# Side-chain preferences at the interface between a nanobody and an LCCL domain-containing protein

The target was an LCCL domain-containing protein from Botryosphaeriaceae, represented by this sequence: MAAPPEKTIGDMSGKWVLERKLSTNMDKVMSLQGLSWVTIKALSIISVTEAYEQHVDEKGVTHIDVHPTVTGGFKGQDTKWIVDGVQRAVQHPEFGEMTQSSWWSDLTDVDDGYLREGWVYGEGERAGPKNLALKCSSEKAGFVLDGVWGFVDVDGKRYHARKTACKKDGKVENCTAVYSWKE

The starting binder was a nanobody (VHH) with this sequence: QVQLVESGGALVQPGGSLRLSCAASGFTSLIILSRWYRQAPGKEREWVATIATLTGDTAYEDSVKGRFTISRDDARNTVYLQMNSLKPEDTAVYYCAKKGYSGIGGGSKPSWGQGTQVTVSS

Predicted structure:
């Protein structure tokens, strides 16, 4: 389903389904990250529902916890974002130690045109945060991911989307993951 | 506790056949790939075959294509390697590995079994 009007970048809590038919180039980014073709193909058929738990703590800092459920009701690895711009080390099951950070952005600090473009905004976002920006890197795998989360319009319907630019060895691959509202 | 148990290794003559089994238990994640590897004495572990658990798609290392077949039995949670036309260079310890789903951008590190010895004596 399209995103409800009250769901904005400031409150994405609820369940979101990955819409692979509306998403682009995810396989190209995974390939640049070093995943094998067989792994990418195996991942491409898995249904993914991501449950977001988003809240603001007592210090005014937003936390976004993402809990995936996949084909057969199995759980994936939880992801936790603290939206304060601080770099933190995390352990990634595929890539080992990674560095991640996230912050609110009006996109003036985003150089990549693919990441800046194509966002739509509701009334609540005019006075609040516009987009979430993220950076992840793996020294071992040799890539840097720059990301922006927000909302996009596809054929007159509003969806949550994550855009990614992956950079490795002077190469860049861009992708967009599109999510529909479930509940 | 994830456990993988390989079995079926034996001593065989060149040209013979064996079927290896890999029984799995204790997985709480969705298994996306099952693989066979082998390690000959003094050599690094090398990939032999892969099966994508949900689609049944397979892939093989060039030297075993047409001789080895990877397959699965979902009811028994078991993966097999049928090895035909065995050669002395197939002598190795054979290991099963399974990779579970962890996120959109990848799976978990593989879980490994203890291995089963295959010896092809010329």

The site combined a largely hydrophobic stretch of the target, from Val38 to Ile46, with strand residues Val70 and Phe74 and loops bearing Gln77, Pro93 and Glu94. The binder's first two complementarity-determining regions, CDR1 and CDR2, lay along the hydrophobic stretch, while CDR3 reached from it to the loops. Residues are numbered sequentially along each chain, not by an antibody scheme.

All structures and effects on binding described here were computed rather than measured. Each variant was made from, and compared with, the best design up to that point, termed the reference.

## CDR1 and CDR3 around target Leu43

The first variant, serine 29 to leucine with isoleucine 32 to phenylalanine, showed a predicted loss in affinity. In the reference CDR1, Ser29 had only grazed target Phe74, while Ile32 had rested against target Leu43. The variant could not be placed reliably on the target. An aromatic ring may have been too bulky at position 32, but the two mutations were not separated.

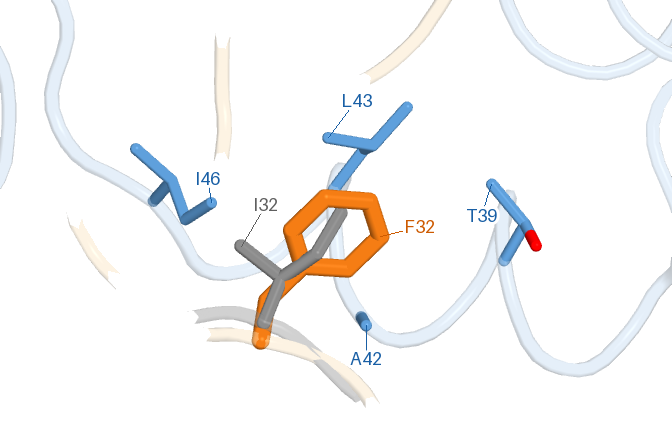
Binder isoleucine 32 to phenylalanine, with the old side chain in gray, the new one in orange, and target Thr39, Ala42, Leu43 and Ile46 in blue. The close-ups each come from a single predicted structure, whose polar contacts are dashed; the description keeps to bonds found in a majority of the models.

Mutating glycine 103 to tyrosine was predicted to destabilize the complex. This CDR3 glycine had made marginal contact with target Leu43, and the tyrosine variant gave no trustworthy binding mode. The loop possibly needed either the small size of glycine or its unusual backbone freedom here.

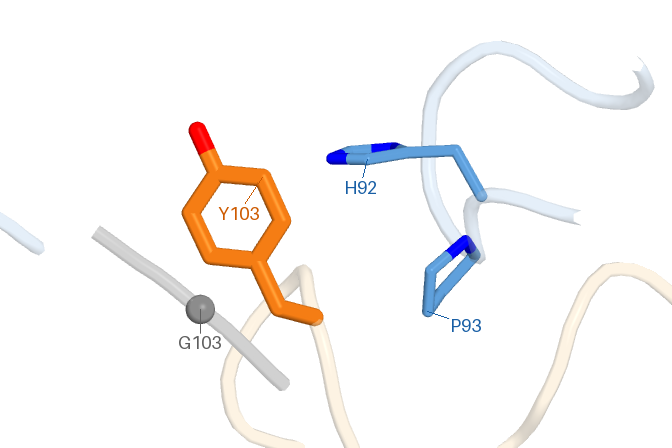
Binder glycine 103 to tyrosine, shown with target His92 and Pro93.

In silico, leucine 33 to isoleucine did not appreciably alter affinity. Both isomers lay against target Val38 and Thr39 from CDR1, as might be expected of so conservative an exchange. New contacts elsewhere, binder Thr50 with target Val38 and binder Asp57 with target Trp37, brought no evident advantage, and Leu33 was retained.

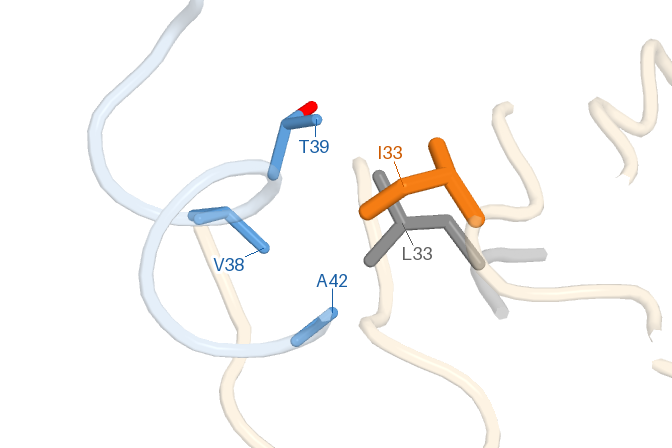
Binder leucine 33 to isoleucine, beside target Val38, Thr39 and Ala42.

With glycine 105 changed to threonine, the binder was modelled as an essentially unchanged partner. Gly105, in CDR3, had skirted target Met30, Leu35, Leu43, His92 and Phe95, whereas threonine made definite contact with Met30. Binder Lys109 also came close to target Lys140, and repulsion between them may have offset any benefit. The mutation was not kept.

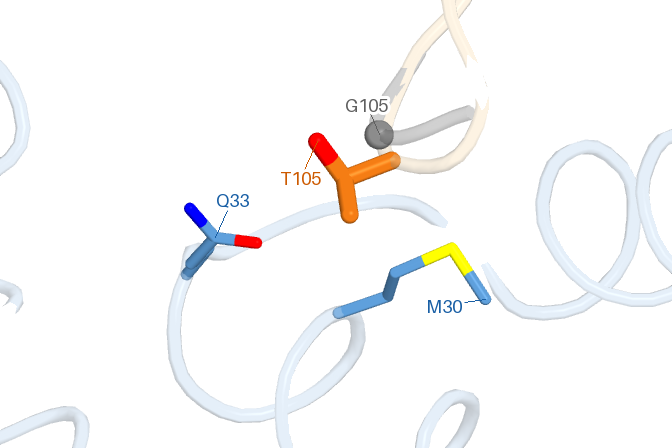
Binder glycine 105 to threonine, shown with target Met30 and Gln33.

For isoleucine 32 to proline together with serine 102 to leucine, the direction of predicted binding was steeply downward. Ile32 had covered target Leu43, while Ser102 in CDR3 had touched target Pro93 and shared a backbone hydrogen bond with target Gln77. No dependable complex emerged for the variant. Proline could have distorted CDR1, or leucine could have crowded the target's loops.

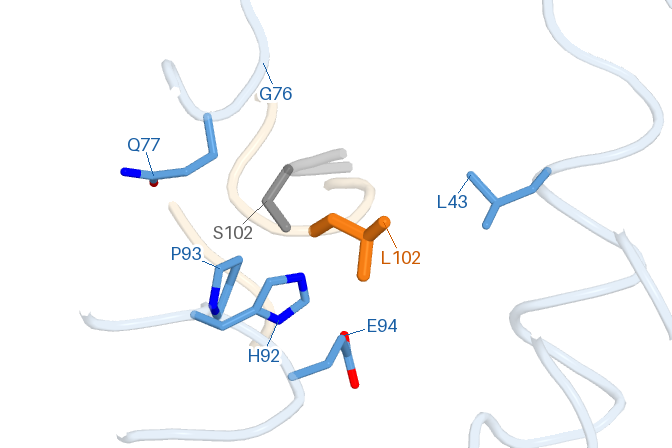
Binder serine 102 to leucine, among target Leu43, Gly76, Gln77, His92, Pro93 and Glu94.

## The surface around target Ile45 and Ile46

Leucine 30 to methionine, paired with threonine 55 to tryptophan, amounted to a large loss for predicted binding. Leu30 in CDR1 had nestled among target Ile46, Val70 and Phe74, and Thr55 in CDR2 had leaned on target Ile45. The variant's position was too uncertain for contacts to be assigned. Both replacements were nonpolar, which suggested that hydrophobicity alone was insufficient without a matching shape.

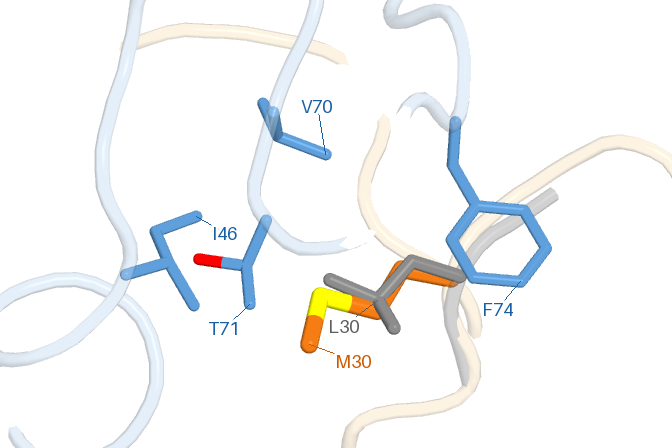
Binder leucine 30 to methionine, shown with target Ile46, Val70, Thr71 and Phe74.

## CDR3 and CDR1 between target Met30 and Glu94

Glycine 105 to phenylalanine, assessed against the target, gave a predicted gain in affinity. Where glycine had offered only glancing contacts, the ring settled against target Met26, Met30 and Cys175, and neighbouring binder Ile104 also reached Met26. Aromatic rings pair well with sulfur-containing side chains, and phenylalanine probably filled a nonpolar recess that threonine had been too small to occupy. This variant became the reference.

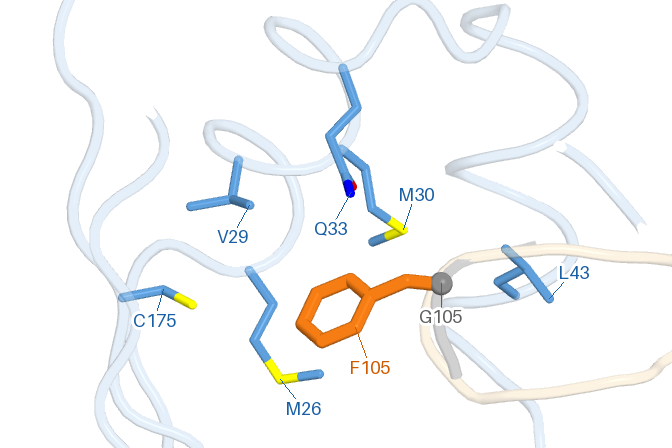
Binder glycine 105 to phenylalanine, among target Met26, Val29, Met30, Gln33, Leu43 and Cys175.

The computed outcome of leucine 33 to isoleucine with glycine 100 to proline was a less stable complex. Position 33 still met target Val38 and Thr39, and position 100 in CDR3 made no persistent contact as either residue. However, binder Ser102 lost its backbone bond to target Gln77, and binder Ile104 left target Met26 and Val48. New contacts from binder Ser29 and Lys109, to target Lys75 and Pro93 respectively, did not compensate. Proline may have reshaped CDR3, although it was not tested alone.

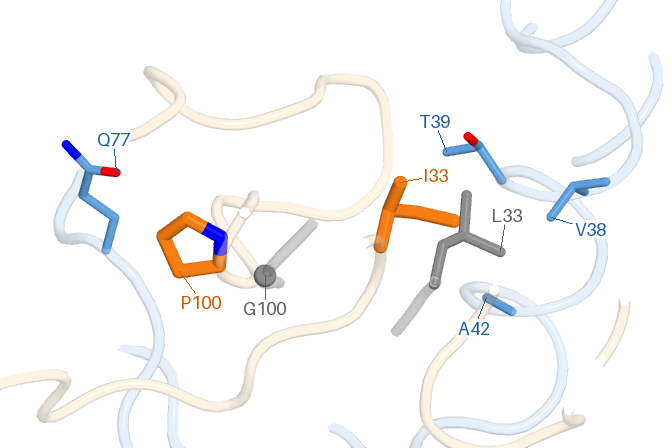
Binder leucine 33 to isoleucine and glycine 100 to proline, with target Val38, Thr39, Ala42 and Gln77.

Glycine 107 to methionine with lysine 109 to arginine, both in CDR3, lowered affinity in silico. The Gly107 backbone had hydrogen-bonded to target Glu94; methionine instead lay on target Thr39 and Leu43, while position 109 remained peripheral. Binder Ile32 shifted from target Leu43 to Ile46, binder Leu33 lost target Val38, and binder Ser102 lost its bond to target Gln77. The added nonpolar contact apparently did not repay these disruptions.

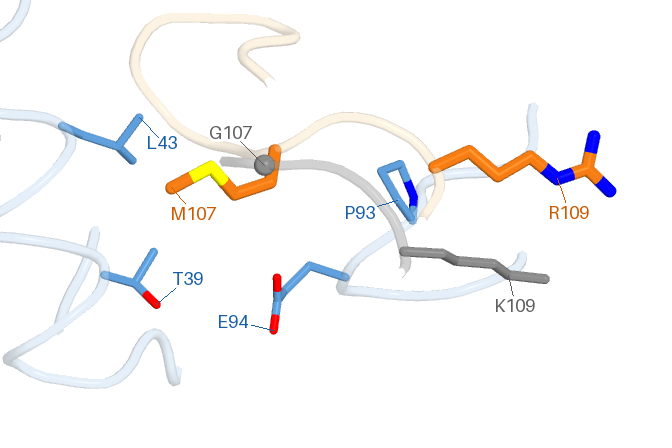
Binder glycine 107 to methionine and lysine 109 to arginine, with target Thr39, Leu43, Pro93 and Glu94.

Introducing glycine 106 to alanine and glycine 107 to proline made the binder a tighter predicted partner. Ala106, like the glycine before it, only brushed the target. Pro107 gave up the hydrogen bonds to target Glu94 but fitted against that residue, Leu35 and Thr39. Binder Arg35 gained a hydrogen bond to target Thr39, and binder Tyr101 reached target Val48. Replacing two glycines plausibly stiffened CDR3 in a suitable shape, and both mutations joined Phe105 in the new reference.

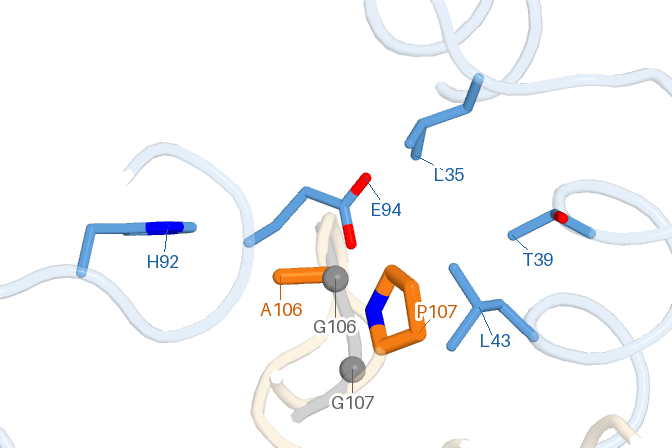
Binder glycine 106 to alanine and glycine 107 to proline, with target Leu35, Thr39, Leu43, His92 and Glu94.

With alanine 106 to glutamate, predicted binding moved downward. Glutamate turned a faint contact with target His92 into close packing and a hydrogen bond. Yet binder Ser102 lost its hold on target Gln77 and Pro93, and binder Pro107 parted from target Glu94. A carboxylate so near Glu94 may have been repelled, displacing the loop.

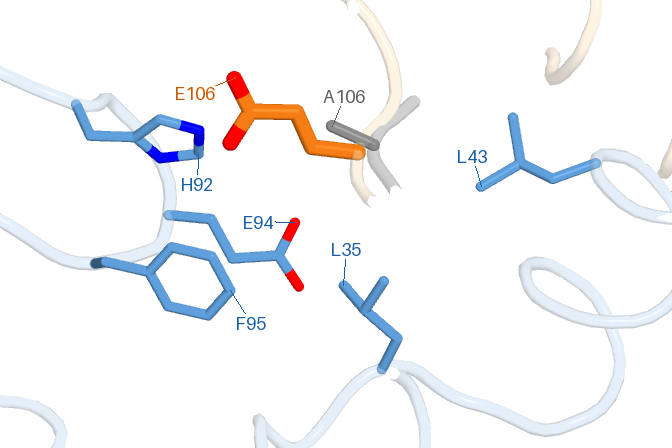
Binder alanine 106 to glutamate, among target Leu35, Leu43, His92, Glu94 and Phe95.

Leucine 33 to isoleucine, tried alone on this reference, represented a loss for modelled binding. Leucine here contacted target Thr39, and isoleucine added Val38. Farther away, the backbone bond to target Gln77 passed from binder Ser102 to Tyr101, and binder Ile104 lost target Val48. These contacts did not clearly explain the result, but the earlier neutral outcome suggested that the effect depended on the CDR3 sequence.

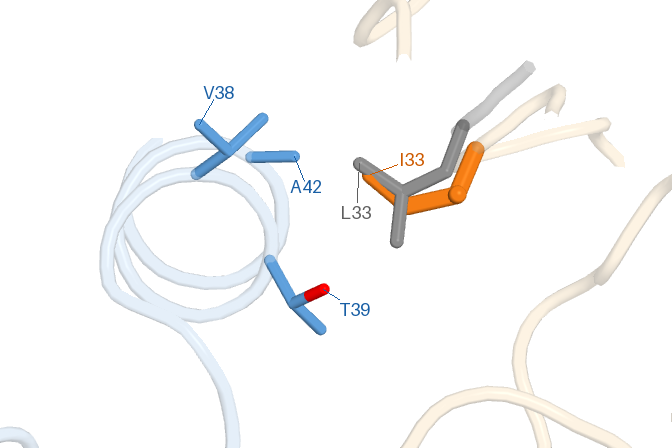
Binder leucine 33 to isoleucine, shown with target Val38, Thr39 and Ala42.

The serine 108 to isoleucine variant showed a computed drop in affinity. This CDR3 serine had sat at the fringe of target Pro93 and Glu94, and isoleucine pressed directly on Pro93. Although binder Ala106 gained target Phe95, binder Tyr101, Ser102 and Ile104 lost target Val48, Pro93 and Met26, respectively. The branched side chain seemed to win its contact at the expense of the rest of the loop.

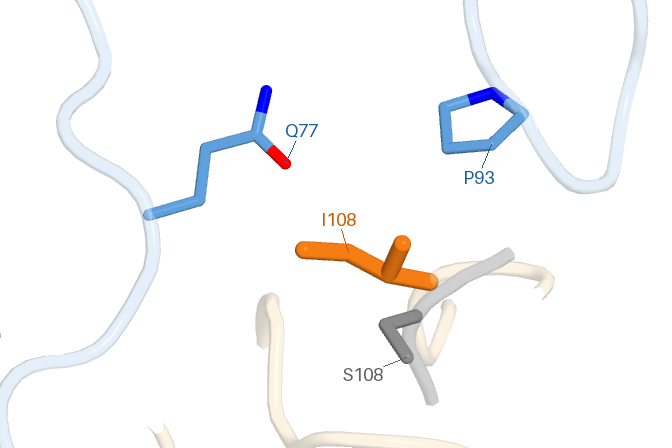
Binder serine 108 to isoleucine, beside target Gln77 and Pro93.

## CDR2 and CDR3 along the helix bearing target Lys41

Aspartate 57 to glycine destabilized the modelled complex. Asp57 in CDR2 had lain against target Lys41 and formed a salt bridge with it, whereas glycine made no lasting contact. Binder Tyr101 also lost target Val48, but removal of the charge pair was the simplest explanation.

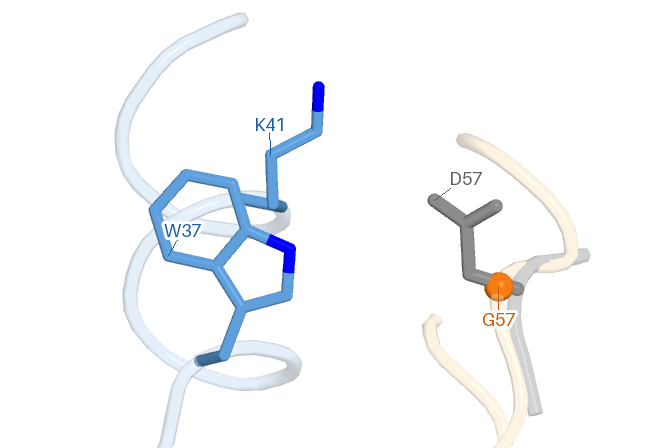
Binder aspartate 57 to glycine, shown with target Trp37 and Lys41.

In silico, threonine 58 to leucine with proline 107 to asparagine lowered affinity sharply. Position 58 in CDR2 stayed at the margin of target Val38. Asn107, by contrast, kept none of proline's contacts with target Leu35, Thr39 and Glu94. Loss of the rigid, nonpolar ring was a plausible cause, though a contribution from Leu58 could not be excluded.

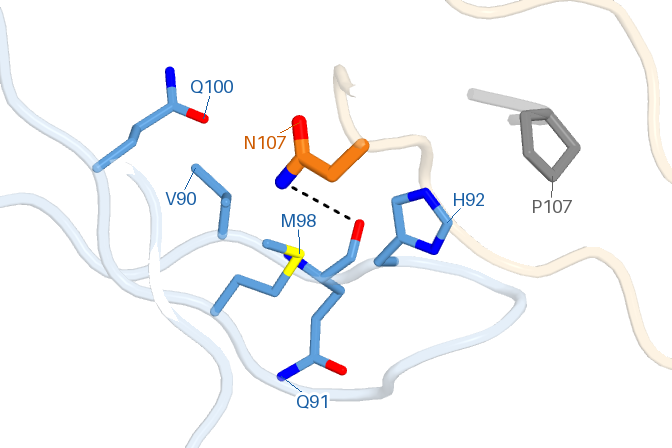
Binder proline 107 to asparagine, with the old binder superimposed on the new pose, beside target Val90, Gln91, His92, Met98 and Gln100.

When threonine 55 was changed to methionine, the binder became a looser predicted partner. Both side chains rested on target Ile45 from CDR2, and nothing changed elsewhere, so the contacts left the result unexplained.

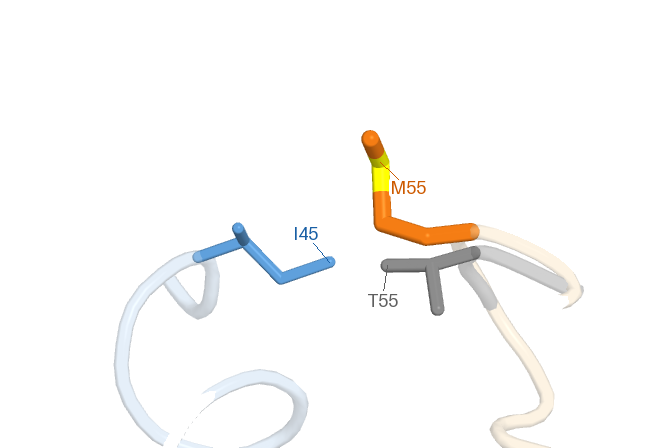
Binder threonine 55 to methionine, beside target Ile45.

## CDR3 beside target Gln77

For serine 102 to glycine, the direction of predicted binding was upward. Glycine relinquished the backbone bond to target Gln77 and the contact with Pro93, remaining only loosely near target Gln77 and Thr79. Binder Arg35 gained a salt bridge with target Glu94, binder Thr55 met target Lys41, and binder Tyr101 exchanged target Leu43 for Pro68, while binder Ile104 left target Met26 and Val48. A more permissive backbone may have let the interface resettle favorably, and the mutation was kept.

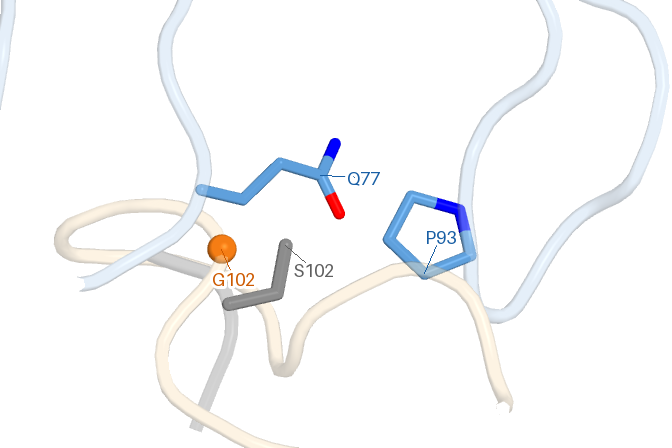
Binder serine 102 to glycine, shown with target Gln77 and Pro93.

## The interface as a whole

The best design carried Gly102, Phe105, Ala106 and Pro107. Its interface was modelled with confidence, and it was predicted to bind far better than the starting nanobody.

Its sequence was: QVQLVESGGALVQPGGSLRLSCAASGFTSLIILSRWYRQAPGKEREWVATIATLTGDTAYEDSVKGRFTISRDDARNTVYLQMNSLKPEDTAVYYCAKKGYGGIFAPSKPSWGQGTQVTVSS

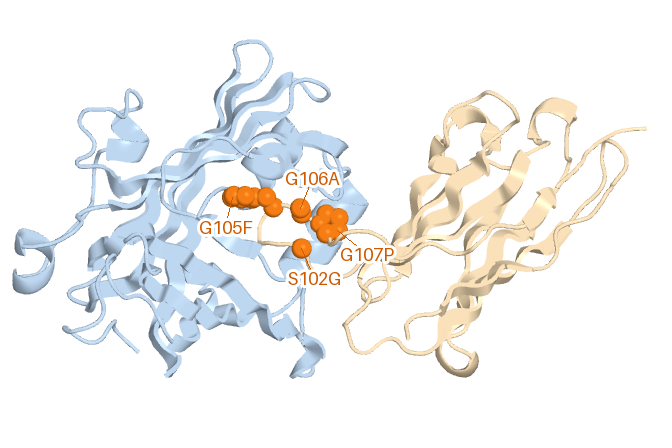
The final complex, with the target in pale blue, the binder in pale orange and the side chains that differ from the start as orange spheres.

The predictions favored a binder with two aromatic anchors in CDR3. Phe105 lay among target Met26, Val29, Met30, Thr164 and Cys175. Tyr101 covered target Val48, Pro68, Val70 and Gly76, hydrogen-bonded to target Glu50 and supplied the backbone bond to target Gln77. Around these anchors, the preferred loop had glycine at 102 and the compact alanine and proline pair at 106 and 107.

Aliphatic side chains at binder positions 30, 32, 33 and 54 covered the target's nonpolar surface, with leucine ultimately preferred to isoleucine at 33, and threonine to methionine at nearby 55. Complementary charges completed the interface: binder Asp57 with target Lys41, and binder Arg35 and Lys99 with target Glu94.

The predictions argued against removing the binder's acid at 57, adding one at 106, or placing bulky residues at 103 or 108. Variants with methionine or asparagine at 107 also fared poorly, though each carried a second mutation. Added bulk was best reserved for position 105, where the target appeared to have room for it.